Interviewer: The target is the bacterial UPF0102 protein FL622_14805: MTEARQSLGRWGEEVAARYLERRGLRVLHRNLRTPVGEIDILAREGKTLVFVEVKTRRSLAFGSPQEAVGPTKQRQILRAAQWHLSGAAPRTTVRFDVVAILAGPGEPVIEHIVNAFGLD

The starting nanobody, numbered sequentially along its chain, is: EVQLVESGGGLVQPGGSLRLSCAASGFAVSALHLAWYRQAPGKGRELVAGIFTDGDTYYADSVKGRFTISRDNAKNTLYLQMNSLRPEDTAVYYCAAIVRDSVTPQFIFHWGQGTLVTVSS

Predicted starting complex, target first:
């Protein structure tokens, strides 16, 4: 991963965290690392743990249409979530969201996709 | 209703083997991501192994090469084959699933009651 992509990713994660907090979610962790993968943002909405993948891109000219998180990334997120859930109470409610951020010359465009992917 | 019932625990000498079973009801084991966790005395719970719906598996580093997760879709049962057991594998073992809630578009994390494995001379 190049330095430019890493900087855009870090900026995007900061934008997403601020957005989620403005929307009433409590951000618990950023860049949560586990032995089997990373979670970009872990947040709580009420009693639900919300695992958030942040996707950031520079321009629509270089991007495809809105795309879902691919199967490989979904598996990484699920493994990392399962490592984190080892400390969770039984019957903890969980959710998997995507925050998509389009960077541009003005304010970023943010799309929050609640329940972006399932486990079935 | 979702139920997970572990069995097969017991006392075994170091280097021995055991196979744990987790009988599932309320969902098909082929339809969900399933995992085994363990909790050693005085320690927190830790993930041991998981299996995806397509049969792909993953393991904690401490058990790689010794433990094998599998399932039997016809019996609706998840397994953990434990070989080359060590005293540090002594723990209560739990099977777990993240299951779609019947009412909301959210998921619920479920555990079984656990089965005790003791590895000692």
């Amino acid at each position: 991963m190049t330095e430019a992509r890493q900087s855009l990713g870090r900026w995007g994660e900061e934008v997403a965290a601020r957005y989620l907090e403005r929307r009433g979610l409590r951000v618990l962790h950023r860049n949560l690392r586990t032995p089997v993968g990373e979670i970009d943002i872990l947040a709580r909405e009420g009693k639900t743990l919300v695992f958030v993948e942040v996707k950031t891109r520079r321009s629509l000219a270089f991007g495809s249409p809105q795309e879902a998180v691919g199967p490989t990334k979904q598996r990484q997120i699920l493994r990392a979530a399962q490592w984190h859930l080892s400390g969770a109470a039984p019957r903890t409610t969980v959710r998997f969201d995507v925050v998509a951020i389009l960077a541009g010359p003005g304010e970023p465009v943010i799309e929050h996709i609640v329940n972006a992917f399932g486990l079935d | 209703e979702v139920q997970l019932v572990e069995s097969g625990g017991g006392l075994v000498q170091p280097g021995g083997s055991l196979r744990l079973s987790c009988a599932a009801s309320g969902f098909a084991v082929s339809a969900l991501h399933l995992a085994w966790y363990r909790q050693a005395p005085g320690k927190g719970r830790e993930l041991v192994a998981g299996i995806f719906t397509d049969g792909d598996t993953y393991y904690a580093d401490s058990v790689k090469g010794r433990f094998t997760i599998s399932r039997d879709n016809a019996k609706n049962t998840l397994y953990l084959q434990m070989n080359s057991l060590r005293p540090e594998d002594t723990a209560v073992y739990y099977c777990a699933a993240i299951v779609r809630d019947s009412v909301t578009p959210q998921f619920i994390f479920h555990w079984g009651q656990g089965t005790l494995v003791t590895v000692s001379s």

Designer: All the structures and binding outcomes here are computed, not measured.

Interviewer: Is the variant that swaps the binder's isoleucine 98 to tyrosine and arginine 100 to histidine a stronger binder?

Designer: No, it's predicted to be far weaker. In the starting CDR3 loop, Ile98 rests against the target's Gln82, Leu85 and Leu119, while Arg100 forms a salt bridge with the target's Asp120. The variant can't be placed reliably, and with two swaps I can't separate added bulk from lost charge. The start remains the running best.

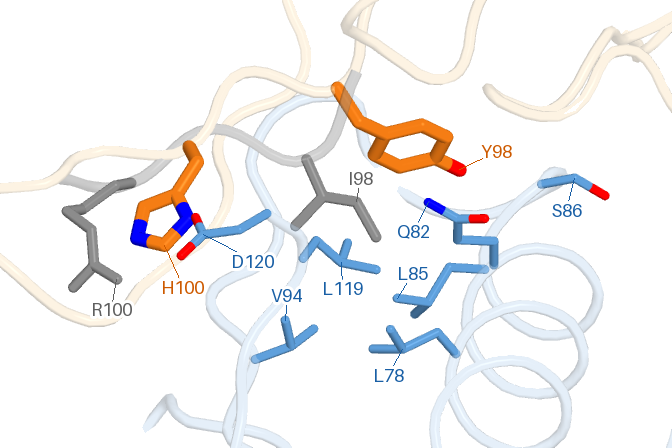
Isoleucine 98 to tyrosine and arginine 100 to histidine, with old side chains gray, new ones orange and target residues, including Gln82, Leu85, Leu119 and Asp120, blue. Here and below, any dashes link polar atoms that lie close in one sampled model; the text goes by what most predictions agree on, which may be fewer bonds.

Interviewer: Should I expect arginine 100 to tyrosine alone to leave binding intact, or change it?

Designer: Expect a change, much for the worse. No dependable structure emerges, but a neutral tyrosine cannot replace the charge pairing with the target's Asp120, which is the likely cost.

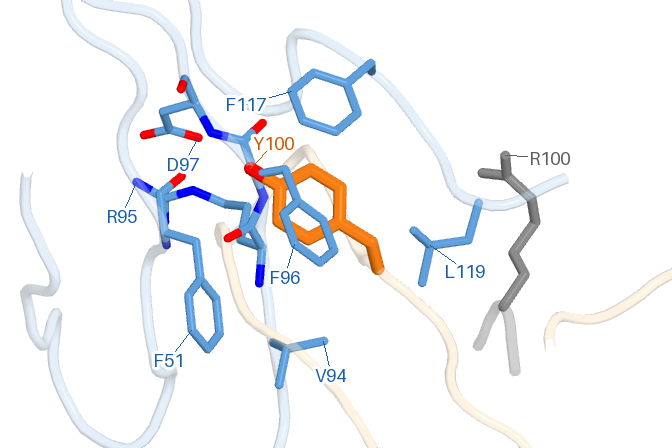
Arginine 100 to tyrosine, overlaid on the earlier design's pose, near target Arg95, Phe96, Asp97 and Phe117.

Interviewer: What is the expected affinity change for leucine 32 to lysine with tyrosine 58 to isoleucine?

Designer: A decrease. In CDR1, either residue at 32 only grazes the target's Asp120. In CDR2, Ile58 still meets the target's Arg79 but lacks tyrosine's hydrogen bond to Gln82. The binder's Phe52 also loses touch with target Arg75, and its Asp56 switches salt bridges from that arginine to Arg79. Either swap could be responsible, and neither is kept.

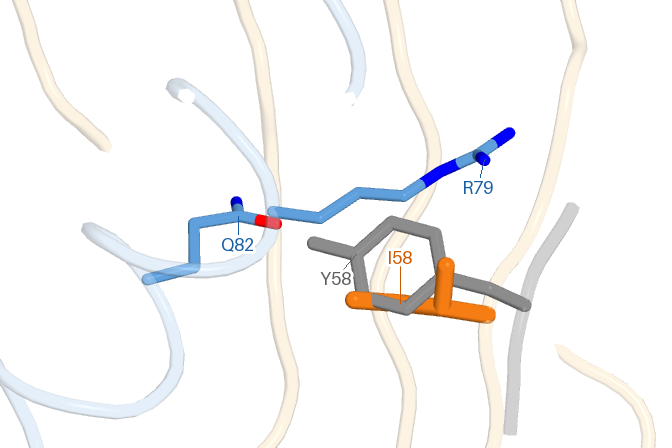
Tyrosine 58 to isoleucine beside target Arg79 and Gln82.

Interviewer: Is alanine 31 to leucine an improvement over the running best?

Designer: No, it's predicted to be on par. This CDR1 position just brushes the target's Leu119 and Asp120 either way, so the larger side chain seems to find nothing to grip. The binder's Ile98 loses contact with target Gln82 at no evident cost. Alanine stays.

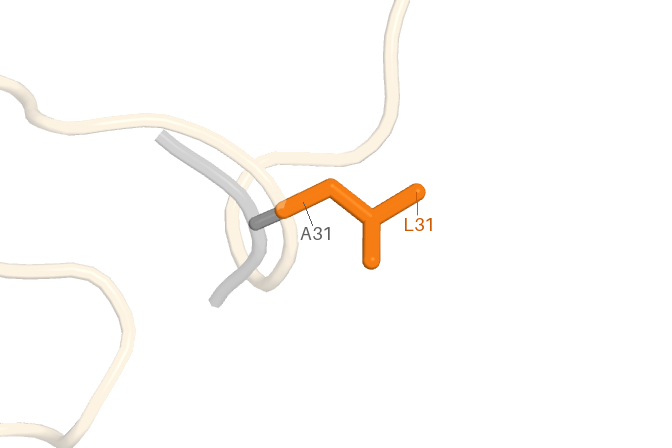
Alanine 31 to leucine, with no target residue near enough to draw.

Interviewer: Which better describes threonine 53 to methionine: a stronger binder, or a weaker one?

Designer: Neither; its modelled binding is equivalent. Thr53, in CDR2, hardly reaches the target's Leu119, whereas the longer methionine lies against Asp120. A greasy side chain is a poor partner for a carboxylate, which may be why that contact earns nothing. Threonine stays.

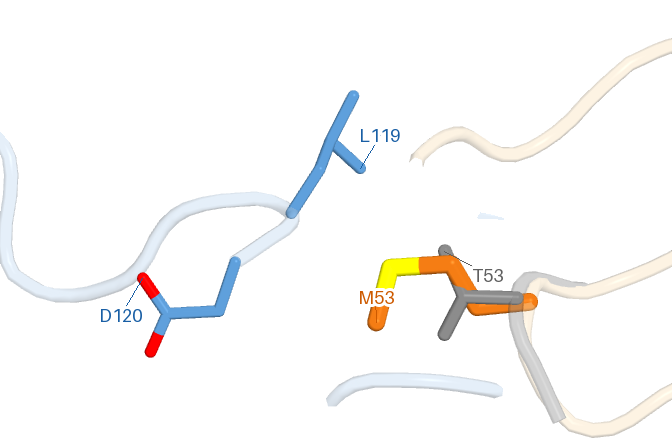
Threonine 53 to methionine near target Leu119 and Asp120.

Interviewer: Up, down, or flat: how does arginine 100 to serine affect binding?

Designer: Sharply down in the prediction, with no trustworthy bound structure. Serine is small, so crowding can't easily explain all the losses here. Histidine, tyrosine and serine all lack arginine's long, reliably positive side chain, which points to the salt bridge with the target's Asp120.

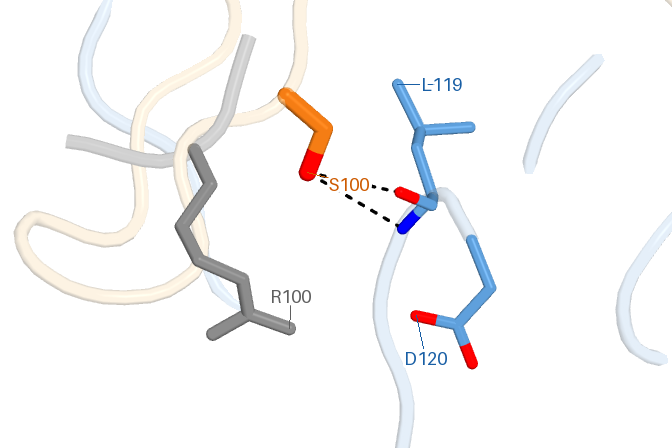
Arginine 100 to serine near target Leu119 and Asp120.

Interviewer: Does phenylalanine 52 to tyrosine with phenylalanine 109 to leucine make a stronger binder?

Designer: No, it's predicted to bind about as well. In CDR2, Tyr52 keeps the target's Arg75 and Leu78 but lets go of Arg79. In CDR3, Leu109 trades side-chain contact with the target's Leu85 for Thr92, preserving the backbone hydrogen bonds to Arg91 and Thr92. The swaps may be neutral or may cancel, and the running best is unchanged.

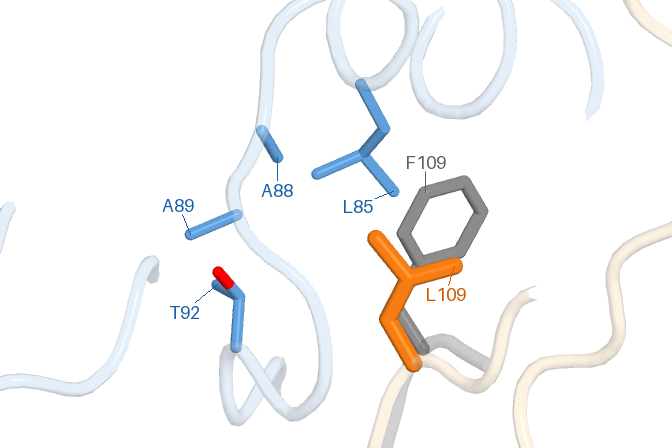
Phenylalanine 109 to leucine among target Leu85, Ala88, Ala89 and Thr92.

Interviewer: Should phenylalanine 109 to methionine leave binding intact, or change it?

Designer: Change it for the worse, by prediction. Phe109 leans on the target's Leu85 while its backbone pairs with a target strand. Flexible methionine might anchor that pairing less firmly than a ring or a branched leucine, but the variant's placement is too uncertain to tell.

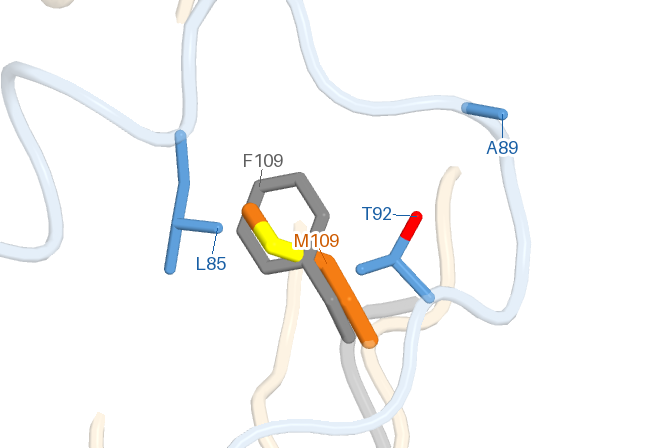
Phenylalanine 109 to methionine beside target Leu85, Ala89 and Thr92.

Interviewer: What affinity change is expected for phenylalanine 52 to tyrosine with phenylalanine 109 to histidine?

Designer: A large predicted decrease, without a reliable complex. The same Tyr52 is tolerated alongside Leu109, so the difference lies with histidine. Its polar ring probably suits the nonpolar surface around the target's Leu85 poorly.

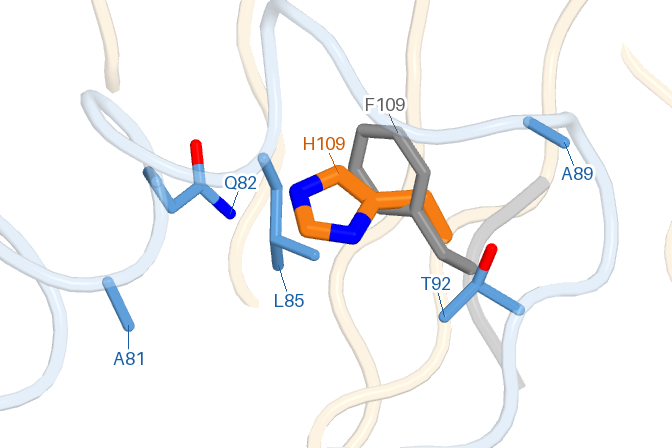
Phenylalanine 109 to histidine, overlaid on the earlier design's pose, near target Gln82, Leu85 and Thr92.

Interviewer: Is phenylalanine 109 to tryptophan an improvement over the running best?

Designer: No, it's a long step backward in computed binding. I have no dependable new contacts to read, but tryptophan may be too large for phenylalanine's place beside the target's Leu85. Being aromatic is evidently not enough. The start is still the running best.

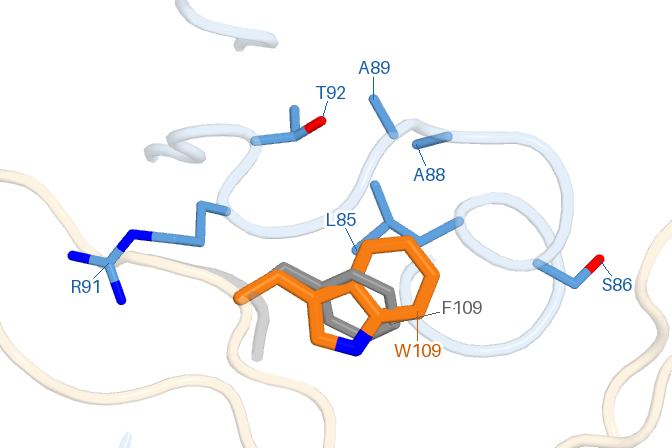
Phenylalanine 109 to tryptophan among target Leu85, Ala89, Arg91 and Thr92.

Interviewer: Take phenylalanine 107 to methionine with phenylalanine 109 to leucine. A stronger binder, or a weaker one?

Designer: A stronger one, as modelled. Met107 in CDR3 keeps the backbone hydrogen bond to the target's Val94 and the contacts with Gly118 and Leu119, and now also nestles against Val94 and Phe96. Leu109 again moves from target Leu85 to Thr92 with its backbone pairing intact. The binder's Ile98 shifts from target Gln82 to Val94. Both swaps enter the running best.

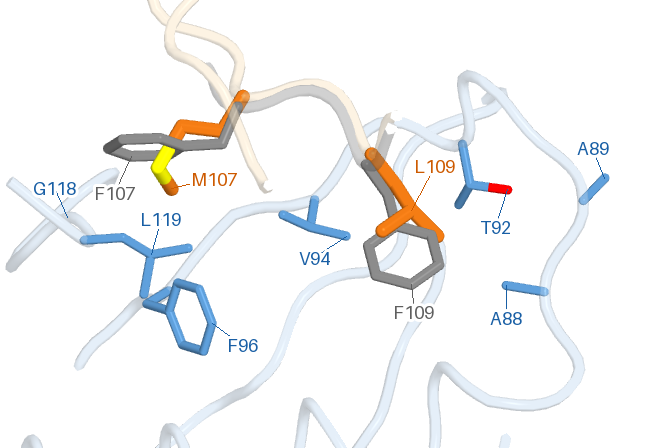
Phenylalanine 107 to methionine and phenylalanine 109 to leucine, with target Thr92, Val94, Phe96 and Leu119.

Interviewer: Up, down, or flat for turning methionine 107 back to phenylalanine?

Designer: Flat, in the prediction. The side-chain contacts with the target's Val94 and Phe96 go, while the backbone bond and the contacts with Gly118 and Leu119 remain. So methionine's extra contacts can't claim the preceding gain by themselves, and Leu109 may well contribute. The running best keeps Met107.

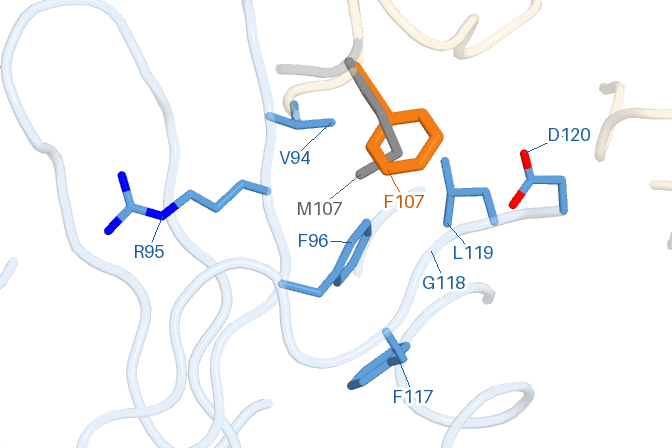
Methionine 107 to phenylalanine near target Val94, Phe96, Gly118 and Leu119.

Interviewer: Is the leucine 32 to alanine variant a stronger binder?

Designer: Yes, it's predicted to be far stronger. Leu32 only skims the target's Leu119 and Asp120, and alanine skims just Leu119, so the gains appear elsewhere. The binder's His33, Thr53 and Arg45 gain hydrogen bonds to the target backbone at Gly118, Leu119 and Ser86, respectively, although its His33 and Ile98 give up some packing. My inference is that less bulk lets the loops settle against the target's tail. Ala32 is carried forward.

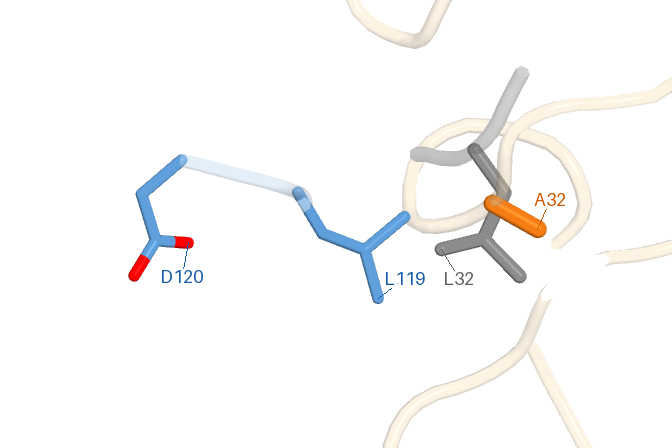
Leucine 32 to alanine near target Leu119 and Asp120.

Interviewer: Should I expect phenylalanine 52 to leucine to leave binding intact, or change it?

Designer: Expect a change for the better. Both side chains touch the target's Arg75 and Leu78, so direct contacts don't explain it. The binder's Leu34 gains a backbone hydrogen bond to target Gln82, its Tyr58 reaches target Val36, and its Asp56 moves its salt bridge from target Arg75 to Arg79. A smaller hydrophobe may seat this face better on the helix. Leu52 joins the running best.

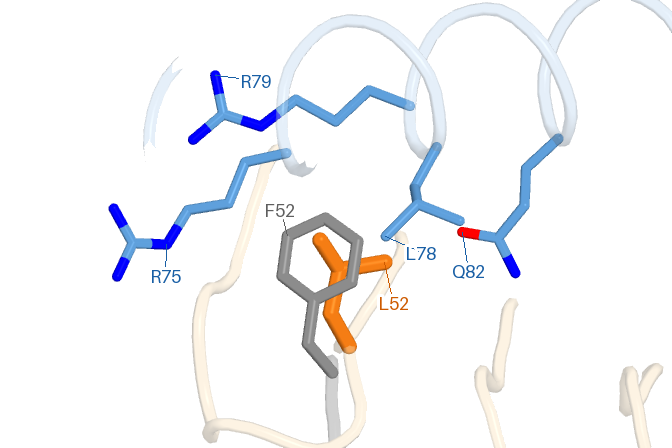
Phenylalanine 52 to leucine beside target Arg75, Leu78, Arg79 and Gln82.

Interviewer: What is the expected affinity change for alanine 31 to arginine with tyrosine 58 to phenylalanine?

Designer: None to speak of. Arg31, like alanine, stays on the fringe by the target's Leu119. Phe58 retains contact with the target's Val36, Arg79 and Gln82 but has no hydroxyl to bond with Gln82, suggesting that bond is dispensable here. Neither swap is kept.

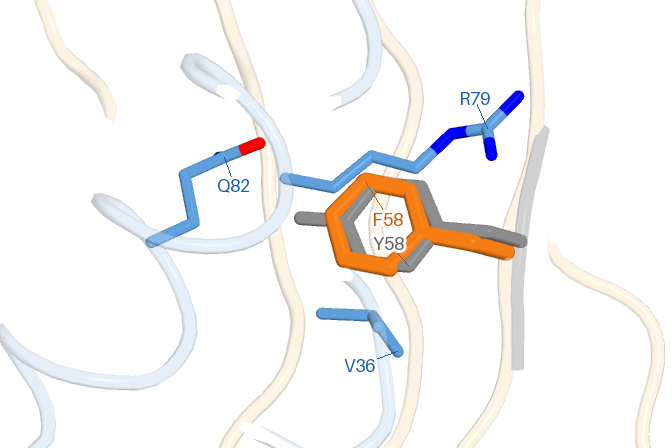
Tyrosine 58 to phenylalanine with target Val36, Arg79 and Gln82.

Interviewer: Is tyrosine 58 to serine an improvement over the running best?

Designer: No, its predicted binding is on par. Serine keeps the target's Arg79 but loses Val36 and Gln82, while the binder's Ala60 picks up target Trp83. Even the ring seems optional. That casts suspicion on Lys32 in the earlier variant with Ile58, though the surrounding sequence differs. Tyrosine stays.

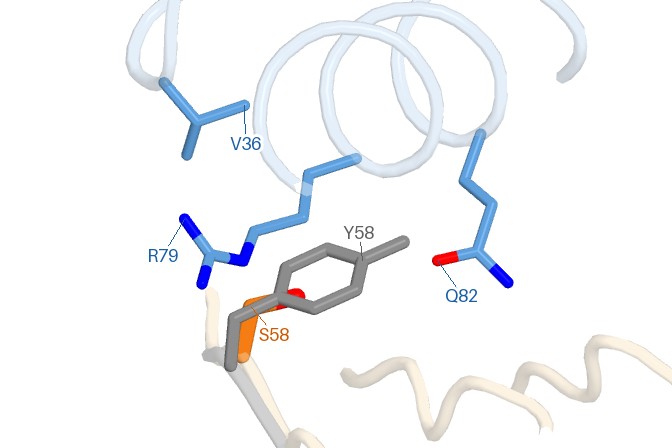
Tyrosine 58 to serine with target Val36, Arg79 and Gln82.

Interviewer: Which variant ranks best overall?

Designer: The one combining leucine 32 to alanine, phenylalanine 52 to leucine, phenylalanine 107 to methionine and phenylalanine 109 to leucine. It has a confidently modelled interface and is predicted to bind far better than the start. Its sequence is: EVQLVESGGGLVQPGGSLRLSCAASGFAVSAAHLAWYRQAPGKGRELVAGILTDGDTYYADSVKGRFTISRDNAKNTLYLQMNSLRPEDTAVYYCAAIVRDSVTPQMILHWGQGTLVTVSS

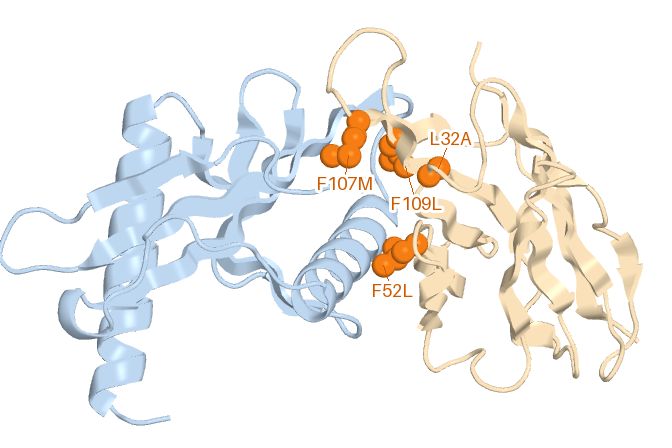
The whole final complex, with the target pale blue, the binder pale orange and side chains that differ from the start as orange spheres.

Interviewer: What does this target want from a binder?

Designer: The predictions favor a CDR3 whose backbone at 107 and 109 pairs with the target's strand at Arg91, Thr92 and Val94, with arginine at 100 to meet the target's Asp120. Methionine or phenylalanine serves at binder position 107, and leucine or phenylalanine at 109. They also favor a small alanine at binder position 32, leucine at 52 against the target's helix, and nearby aspartates facing the target's Arg75 and Arg79, though no swap tests those aspartates.

Binder positions 31, 53 and 58 tolerate some change without predicted gain. The swaps to avoid are those that replace the binder's Arg100, put methionine, histidine or tryptophan at 109, or place a long side chain at 32.